How does a binder grip a surface where greasy side chains lie among charged ones? It has to cover the former while finding partners for the latter, which resist losing their water. That is the problem posed by this site on a BD-FAE-like domain-containing protein from Actinomycetes, and the binder is a nanobody of 114 residues.

Target: MTTTGDGVQPEGYPARLARLTDVPDGAYRTVRYGPAPEQFGEYWPGGDGAAVVLVHGGYWRKRYRLDLMRLLAADLNARGFAVWNIEYRRMDMAGGGWPGTFDDVSAALDAVTGLDGGAVDPARVGLVGHSAGGHLALWAAHRAAGPGRVSPAAVVSLAGVCDLVTAARLGLSNGAVAELLGGGPDDLPEVYRRADPMALVPLGVPQLVVHGTADEDVPIELSRRYAEAAGREAVLLTLPDADHMDVITPGTAAWARIAEELGRLLPPGR

Starting nanobody: QVQLVESGGGLVQAEGSLRLSCLVSGDIFIMSTLGWYRQAPGKQREFVARISFLDVTKYADSVRGRFTISKDNSKKTLYLQMGSLQPEDTAVYYCRLNRLGVYWGQGTQVTVSS

This is the structural model for those sequences.
């Protein structure tokens, strides 16, 4: 909903943004999945067995944290989903970067079915990542099946950094991809082949790839190129005039559509 | 309510420097594109610089190399470091925040004497 001609802003939008980080006590509990300070998540119990794992962005850098996703967590939980909003080791901290950042997302994903006494149906887990977290979500979906592994039923990339070779060659965020992986694609082609979603398709899972046309933080072309490479597994949803943060802002038509599509991609409950 | 409060303006000699600040109320700062605009007497308000959520910067050609935009998320404060100031930089400088709507500060006067 946009403001009216008299300049009055919708009551819900400013109030909800002012309280982004101030959710009610007891809305979620903090659960650790490993011994490092960053190996935890915020678990929001749901009612019907479906769960969404949220992976925050910030170009894999220390200064960006999971609290960026708390509005999405609250919104998805209000829609009936359990939500596992994860933190992970990032660059600029011990054990972060390749491979620790990736190991953490993998470990956090695998932990989701044990958080609530069997309440989460392992066949009904969606994985949703924003920005750098979109890259990590797509990467995590490629993992081989095995004992203790959670295979997401659907993956959503929200303005994701989903073409790492291109992002590295463009020098995005002062060379964040090269910092993440320890070097450039010409120097470390094997690392890029393992980390870059462009090199991992087909993932074997339905994907929704979302990007706003006004995004100045991550070029929309990364999502367009990824969706083309993923072929029939991915649906590309471009959002006119949406920026990098609109895709994680509840109360917009953009987010409502994303949440609806995610619900369609997950198997129905029993 | 979202409020933007600028400070740091004043009178400075040509070739001098100033640092403008804009304090923003609330967490909306963190999720927003932030910028500086200016308006000289008798002219339209014009773009000076902006910084995105992930610190991608853009500058007007007239200030590139002389001005630096930055922000501090913990202090919810946007900055404009202005160097090599010229009389043509004299204007009211406005802080702008854009997140599902546009918010402006009241402005701070910068006057550059020759």
């Amino acid at each position: 909903m946009t403001t009216t001609g008299d300049g009055v802003q919708p009551e819900g939008y400013p109030a909800r943004l002012a309280r982004l980080t101030d959710v009610p006590d007891g809305a979620y509990r903090t659960v650790r999945y490993g011994p490092a300070p960053e190996q935890f998540g915020e678990y929001w119990p749901g009612g019907d067995g479906a769960a969404v794992v949220l992976v925050h962005g910030g170009y894999w850098r220390k200064r960006y944290r999971l609290d960026l996703m708390r509005l999405l967590a609250a919104d998805l939980n209000a829609r009936g989903f359990a939500v596992w909003n994860i933190e992970y080791r990032r660059m600029d901290m011990a054990g972060g970067g390749w491979p620790g950042t990736f190991d953490d997302v993998s470990a956090a994903l695998d932990a989701v079915t044990g958080l609530d006494g069997g309440a989460v149906d392992p066949a009904r887990v969606g994985l949703v990542g924003h920005s750098a977290g979109g890259h990590l979500a797509l990467w995590a979906a490629h993992r081989a099946a095995g004992p203790g592994r959670v295979s997401p039923a659907a993956v959503v990339s929200l303005a994701g950094v989903c073409d790492l070779v291109t992002a590295a060659r463009l020098g995005l965020s002062n060379g964040a991809v090269a910092e993440l992986l320890g070097g450039g694609p010409d120097d470390l082609p094997e690392v890029y082949r393992r980390a870059d979603p462009m090199a991992l398709v087909p993932l074997g899972v339905p994907q929704l790839v979302v990007h706003g046309t006004a995004d100045e933080d991550v070029p929309i072309e990364l999502s367009r190129r990824y969706a083309e490479a993923a072929g029939r597994e991915a649906v590309l949803l471009t959002l006119p005039d949406a920026d990098h943060m609109d895709v994680i802002t509840p109360g917009t038509a953009a987010w409502a559509r994303i949440a609806e599509e995610l619900g369609r991609l997950l198997p129905p409950g029993r | 309510q979202v409020q933007l409060v600028e400070s740091g303006g004043g009178l400075v000699q040509a070739e001098g420097s100033l640092r403008l600040s804009c304090l923003v109320s609330g967490d909306i700062f963190i999720m927003s594109t932030l910028g500086w605009y200016r308006q000289a007497p008798g002219k339209q308000r014009e773009f000076v610089a902006r910084i995105s959520f992930l610190d991608v910067t853009k500058y007007a050609d007239s200030v590139r190399g002389r001005f630096t935009i930055s922000k501090d998320n913990s202090k919810k404060t946007l900055y404009l470091q202005m160097g090599s100031l010229q009389p043509e930089d004299t204007a009211v400088y406005y802080c702008r925040l854009n997140r599902l709507g546009v918010y402006w500060g009241q402005g701070t006067q910068v006057t550059v004497s020759s």

All structures and changes in binding here are computed, not measured. Numbering runs sequentially along each chain, without an antibody scheme. Each round edits the running best; edited residues are the nanobody's, and the partners they touch are the target's.

Problem: Thr33, in CDR1, has no steady contact with the target. What does T33R do?

Solution: It is predicted to strengthen binding and becomes the running best. Arg33 just reaches Ala214 and Asp243. The pose shifts, bringing the nanobody's Ile30 onto Leu68 and its Tyr103 off Gln9. A positive charge probably suits this acidic neighborhood.

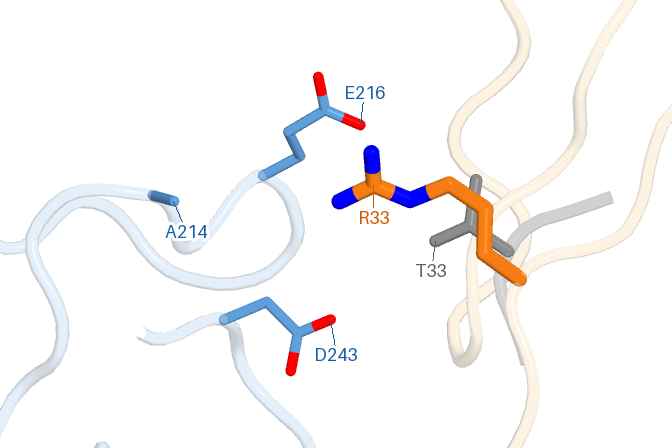
T33R near target Ala214, Glu216 and Asp243, with the old side chain gray, the new one orange and target residues blue. Dashes in these pictures mark polar contacts in a single prediction; some don't hold up in repeat predictions, and the text doesn't count them.

Problem: In CDR2, Phe53 packs on His244 and Met245, while Asp55 pairs with Arg63 and hydrogen-bonds to Tyr64. In CDR3, Val102 grazes Thr2. How does F53E+D55E+V102T fare?

Solution: The set is predicted to weaken binding and is dropped. Glu53 keeps Met245 but sits near the like-charged Asp243, Glu55 keeps only the salt bridge, and Thr102 has no steady partner. The pose moves too, so no single cause stands out.

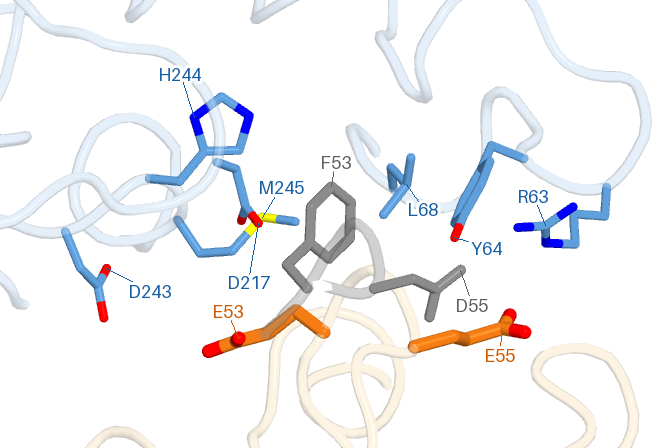
F53E and D55E with target Arg63, Tyr64, Asp243, His244 and Met245.

Problem: Ile30 rests on Leu68, Asp55 holds Arg63 and Tyr64, and Val56 brushes Glu216 and Asp217. What follows from I30F+D55G+V56I?

Solution: Predicted binding weakens sharply. Phe30 and Ile56 keep their predecessors' contacts in a shifted pose, but Gly55 merely skims Asp217. Losing the salt bridge and hydrogen bond is the likeliest cost.

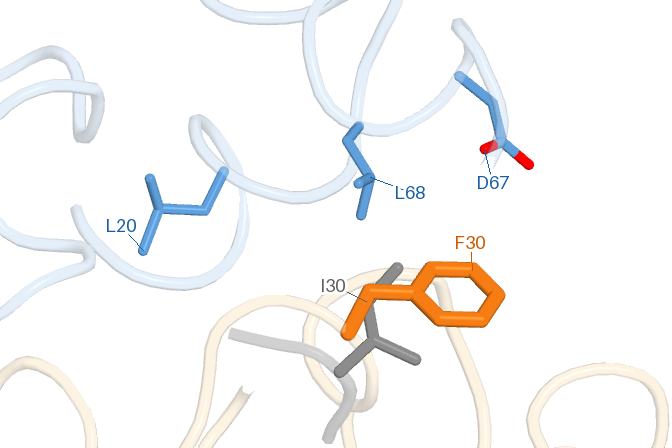
I30F with target Leu20, Asp67 and Leu68.

Problem: Asp27 hydrogen-bonds to Thr21, Arg33 lies at the edge of Ala214 and Asp243, and Leu100 packs on Thr249. Does D27E+R33S+L100V help or hurt?

Solution: It is predicted to weaken binding. The pose shifts, and Val100 gains packing and a backbone hydrogen bond with Tyr13. However, Glu27 only packs on Thr21 and Ser33 has no steady contact. Giving up the arginine plausibly undoes the earlier gain.

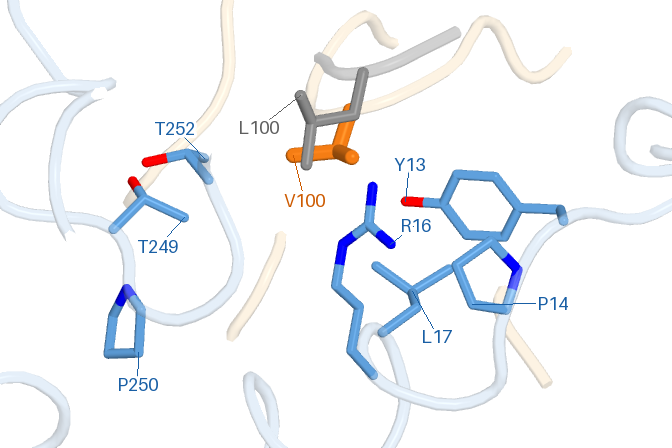
L100V with target Tyr13, Pro14, Leu17 and Thr249.

Problem: Met31 packs on Met245 and Ile248, Val56 lightly meets Glu216 and Asp217, and Leu100 lies on Thr249. What about M31V+V56E+L100M?

Solution: The prediction is much weaker binding, although Met100 reaches Tyr13, Pro14 and Thr252 in an altered pose. The shorter Val31 loses Ile248, and Glu56 puts an acid beside Asp217. Either could contribute.

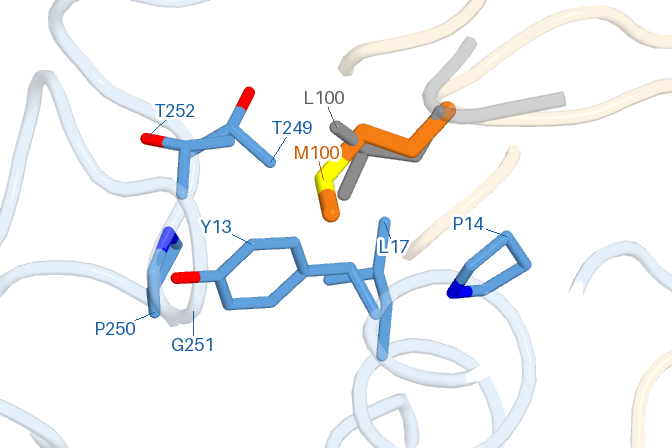
L100M with target Tyr13, Pro14, Thr249 and Thr252.

Problem: Leu54 nestles among Tyr59, Tyr64, Asp217 and His244, with a backbone hydrogen bond to Asp217. Met31 and Val56 sit as before. How does M31F+L54M+V56G compare?

Solution: These edits are predicted to weaken binding. Met54 keeps leucine's contacts and adds Gly58, Phe31 trades Ile248 for Leu68, and Gly56 only grazes Asp217. The contacts give no clear explanation, though Ile248 is again lost.

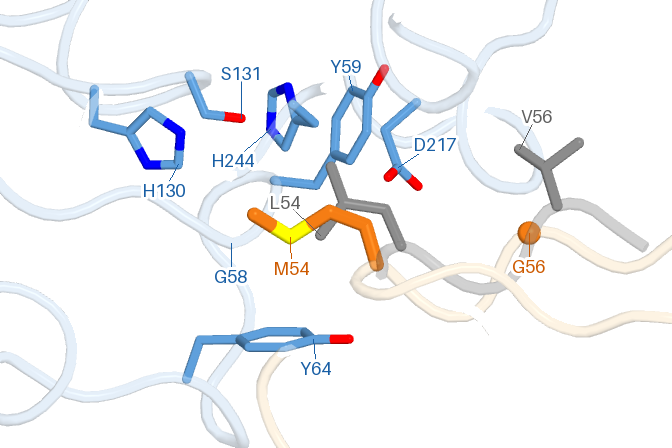
L54M and V56G with target Gly58, Tyr59, Tyr64, Asp217 and His244.

Problem: Gly26, in CDR1, barely meets Ala18, Asp55 engages Arg63 and Tyr64, and Leu100 packs on Thr249. What comes of G26D+D55E+L100G?

Solution: The trio is predicted to strengthen binding and becomes the running best. Asp26 forms a salt bridge with Arg19, Glu55 keeps both partners, and Gly100 skims Gln9, Pro10 and Tyr13. As the pose shifts, the nanobody's Arg99 takes over Thr249, its Ile28 moves from Leu17 to Arg19, and its Ile30 leaves Leu68. The new charge pair and a less crowded CDR3 may both help.

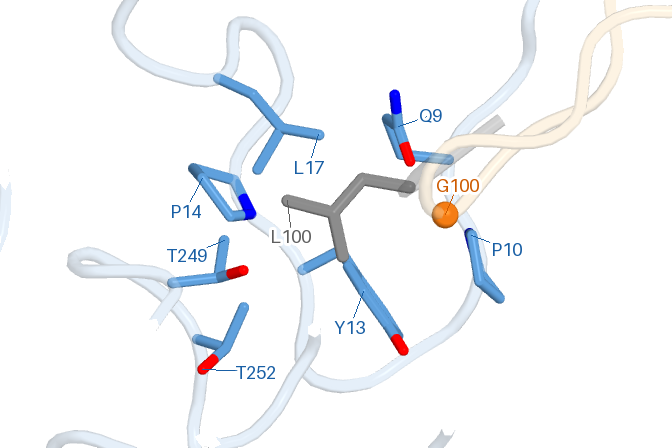
L100G with target Gln9, Pro10, Tyr13 and Thr249.

Problem: Phe53 packs on His244 and Met245, Asn98 in CDR3 grazes Asp243, and Val102 now brushes Asp6 and Gly7. What does F53E+N98E+V102T change?

Solution: Predicted binding stays about level, so the running best stands. Glu53 keeps Met245 but approaches the acids Asp217 and Asp243, Glu98 has no steady contact, and Thr102 remains peripheral. New packing by the nanobody's Asp27 on Arg19 and Leu54 on Met245 may offset the repulsion.

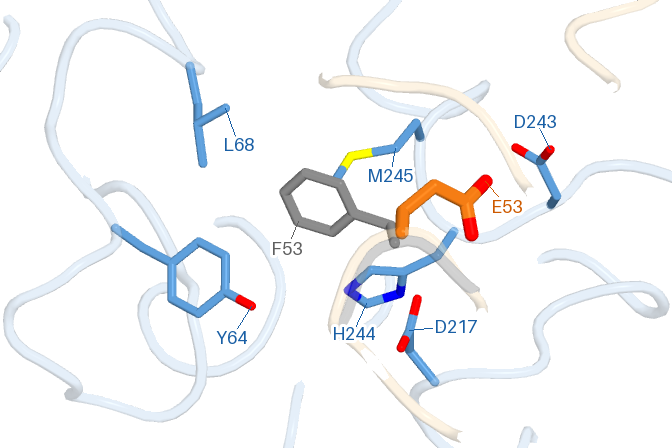
F53E with target Asp217, Asp243, His244 and Met245.

Problem: Phe53 covers His244 and Met245, and Leu54 fills the pocket by Tyr59 and Tyr64. Arg99 pairs with Asp246 and also contacts Gln9, Leu17 and Thr249. What happens with F53R+L54W+R99Q?

Solution: The set is predicted to weaken binding greatly, and no reliable pose emerges. Tryptophan may be too large for the pocket, and glutamine cannot form a salt bridge, but these remain inferences.

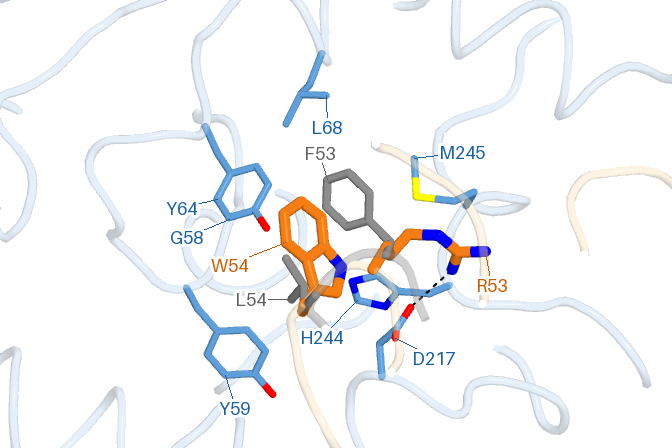
L54W and F53R with target Tyr59, Tyr64, Asp217, His244 and Met245.

Problem: Arg33 now forms a salt bridge with Asp243, and Ser52 in CDR2 hydrogen-bonds to Asp217. Tyr103 in CDR3 packs on Gly7 and hydrogen-bonds to Gln9. How does R33K+S52K+Y103E do?

Solution: Binding is predicted to be far weaker, even though Lys33 keeps Asp243 and Lys52 pairs with Glu216. Glu103 finds no steady partner, and in the shifted pose the nanobody's Gly101 loses its backbone bond to Gln9. A loosened CDR3 may outweigh the added salt bridge.

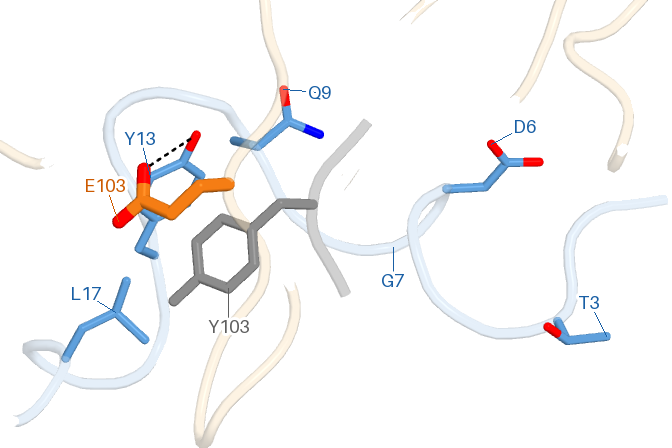
Y103E with target Asp6, Gly7, Gln9 and Tyr13.

Problem: Asp27 lightly touches Leu20 and Thr21, Phe53 lies on His244 and Met245, and Tyr103 holds Gly7 and Gln9. Where does D27H+F53A+Y103L lead?

Solution: It leaves predicted binding essentially unchanged and is not kept. His27 hydrogen-bonds to Asp67, Ala53 still touches Met245, and Leu103 packs on Tyr13 and Leu17. The pose shifts, breaking the nanobody's Asp26 salt bridge and Leu54 backbone bond. Gains and losses seem to cancel, and the ring at 53 looks dispensable.

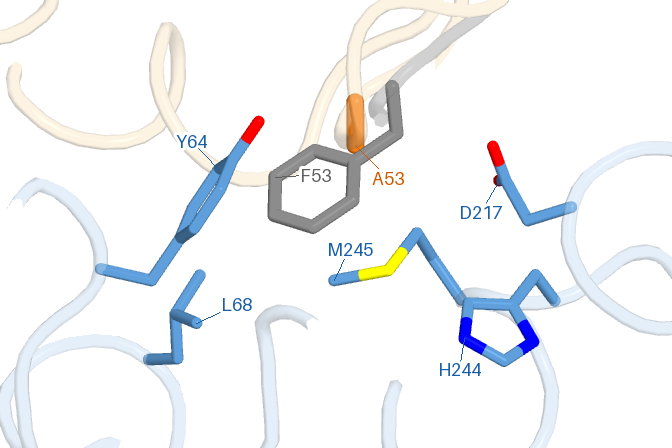
F53A with target Tyr64, His244 and Met245.

Problem: Leu54 occupies its pocket, Glu55 binds Arg63 and Tyr64, and Val102 grazes Asp6 and Gly7. What is the effect of L54V+E55G+V102E?

Solution: Predicted binding falls steeply, with no trustworthy pose. Valine may underfill the pocket, glycine removes the charge facing Arg63, and Glu102 could be repelled by Asp6.

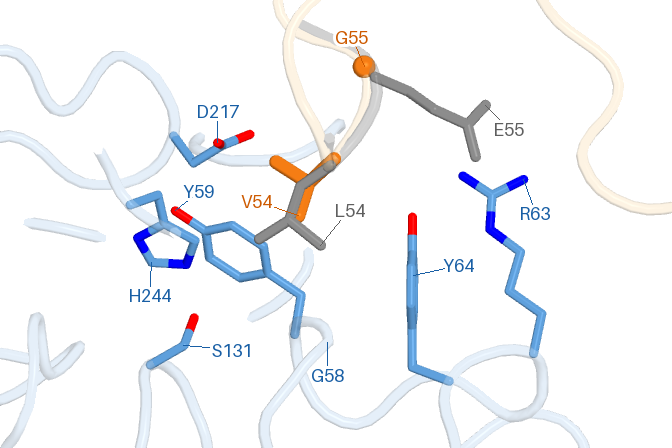
L54V and E55G with target Tyr59, Arg63, Tyr64 and His244.

Problem: Leu54 and Glu55 have those same partners, and Tyr103 meets Gly7 and Gln9. How does L54D+E55D+Y103F turn out?

Solution: It is predicted to weaken binding severely, leaving the placement uncertain. Aspartate at 55 reached Arg63 in earlier designs, so suspicion falls more on Asp54, which would bury an acid beside Asp217. Losing the hydroxyl at 103 may add to the cost.

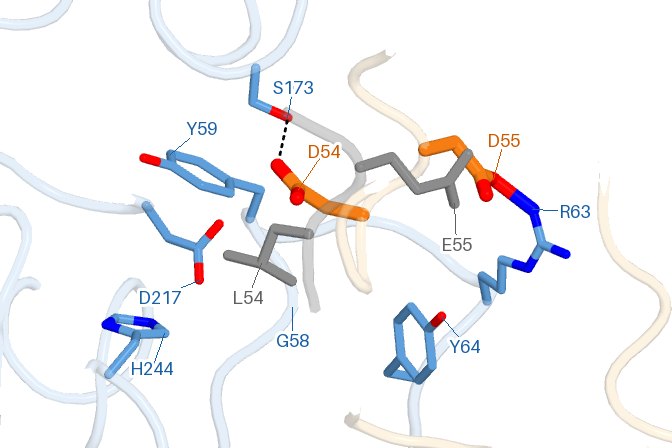
L54D and E55D with target Tyr59, Arg63, Tyr64 and Asp217.

Problem: Val102 only brushes Asp6 and Gly7. What does V102T do alone?

Solution: Predicted binding hardly moves, and the running best stays. Thr102 skims Gly5, Asp6 and Gly7. A similarly sized side chain at the rim apparently matters little.

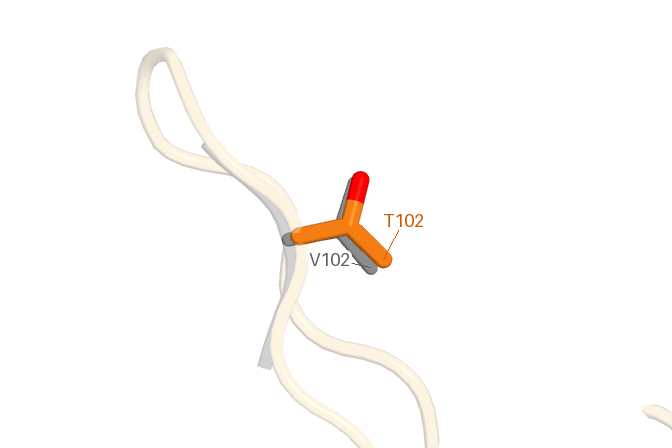
V102T, with no target residue near enough to be drawn.

Problem: Ser52 hydrogen-bonds to Asp217, Phe53 packs on His244 and Met245, and Val102 sits at the rim by Gly7. What results from S52A+F53E+V102T?

Solution: The combination is predicted to strengthen binding and becomes the running best. Ala52 packs on Glu216. Glu53 touches Met245 and makes a backbone hydrogen bond to Asp217, despite the like charges nearby, while Thr102 bonds backbone to backbone with Gly7. The nanobody's Asp27 and Met31 also gain contacts along the Arg19 to Thr21 stretch. The small alanine may let CDR2 settle, but it is never tested alone.

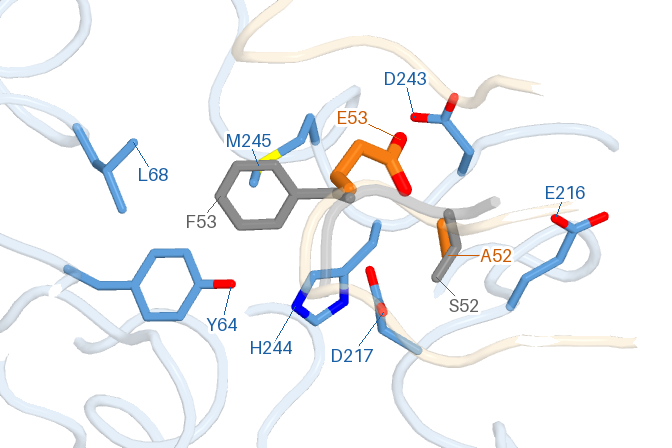
F53E and S52A with target Glu216, Asp217, Asp243 and Met245.

Problem: Asp26 pairs with Arg19, Glu55 holds Arg63 and Tyr64, and the backbone of Gly101 bonds to Gln9. What does D26Q+E55L+G101Y bring?

Solution: A large weakening of binding is predicted, and no dependable pose is found. Two salt-bridging acids disappear at once, and tyrosine may crowd CDR3; their shares cannot be separated.

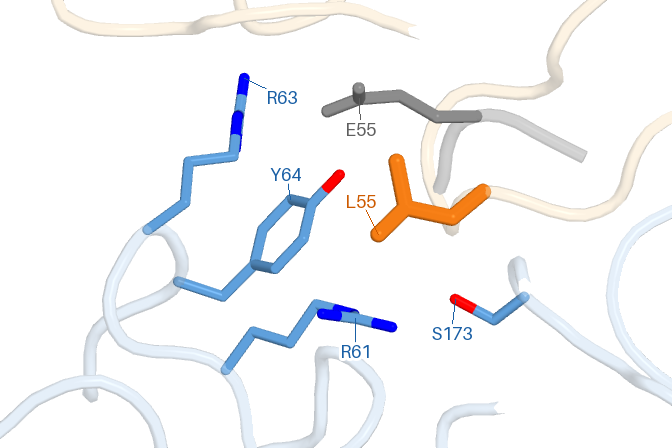
E55L with target Arg61, Arg63 and Tyr64.

The best design overall comes from round 15 and carries G26D+T33R+S52A+F53E+D55E+L100G+V102T. It is predicted to bind far more strongly than the start, with a confidently modelled interface.

Final nanobody: QVQLVESGGGLVQAEGSLRLSCLVSDDIFIMSRLGWYRQAPGKQREFVARIAELEVTKYADSVRGRFTISKDNSKKTLYLQMGSLQPEDTAVYYCRLNRGGTYWGQGTQVTVSS

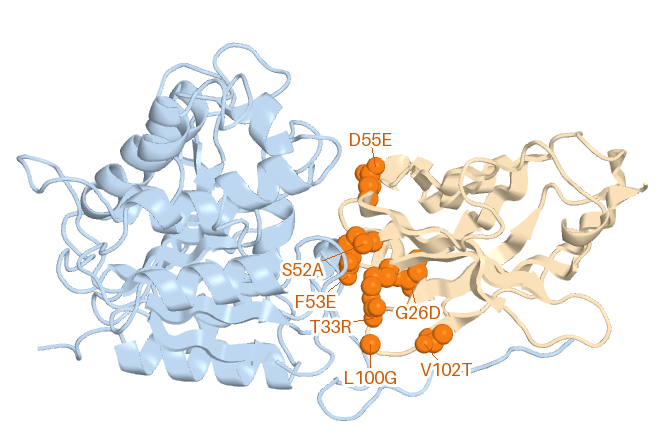
The final complex, with the target pale blue, the nanobody pale orange and the side chains that differ from the start as orange spheres.

What does this target want? The predictions favor leucine at nanobody position 54, in the pocket lined by the target's Tyr59, Tyr64 and His244, and methionine at 31, spanning Leu20, Met245 and Ile248. Around these they favor matched charges: acids at 26 and 55 for Arg19 and Arg63, and arginines at 33, 50 and 99 for Glu216, Asp243 and Asp246. Small residues at 52, 100 and 101 and tyrosine at 103 accompany the best fit, while 53 tolerates several kinds of side chain.

The predictions argue against resizing or charging position 54, removing the acid at 55, replacing Met31 or putting an acid at 103. Since those edits all came in groups, each warning is an inference; only the gain from Arg33 is traced to a single edit.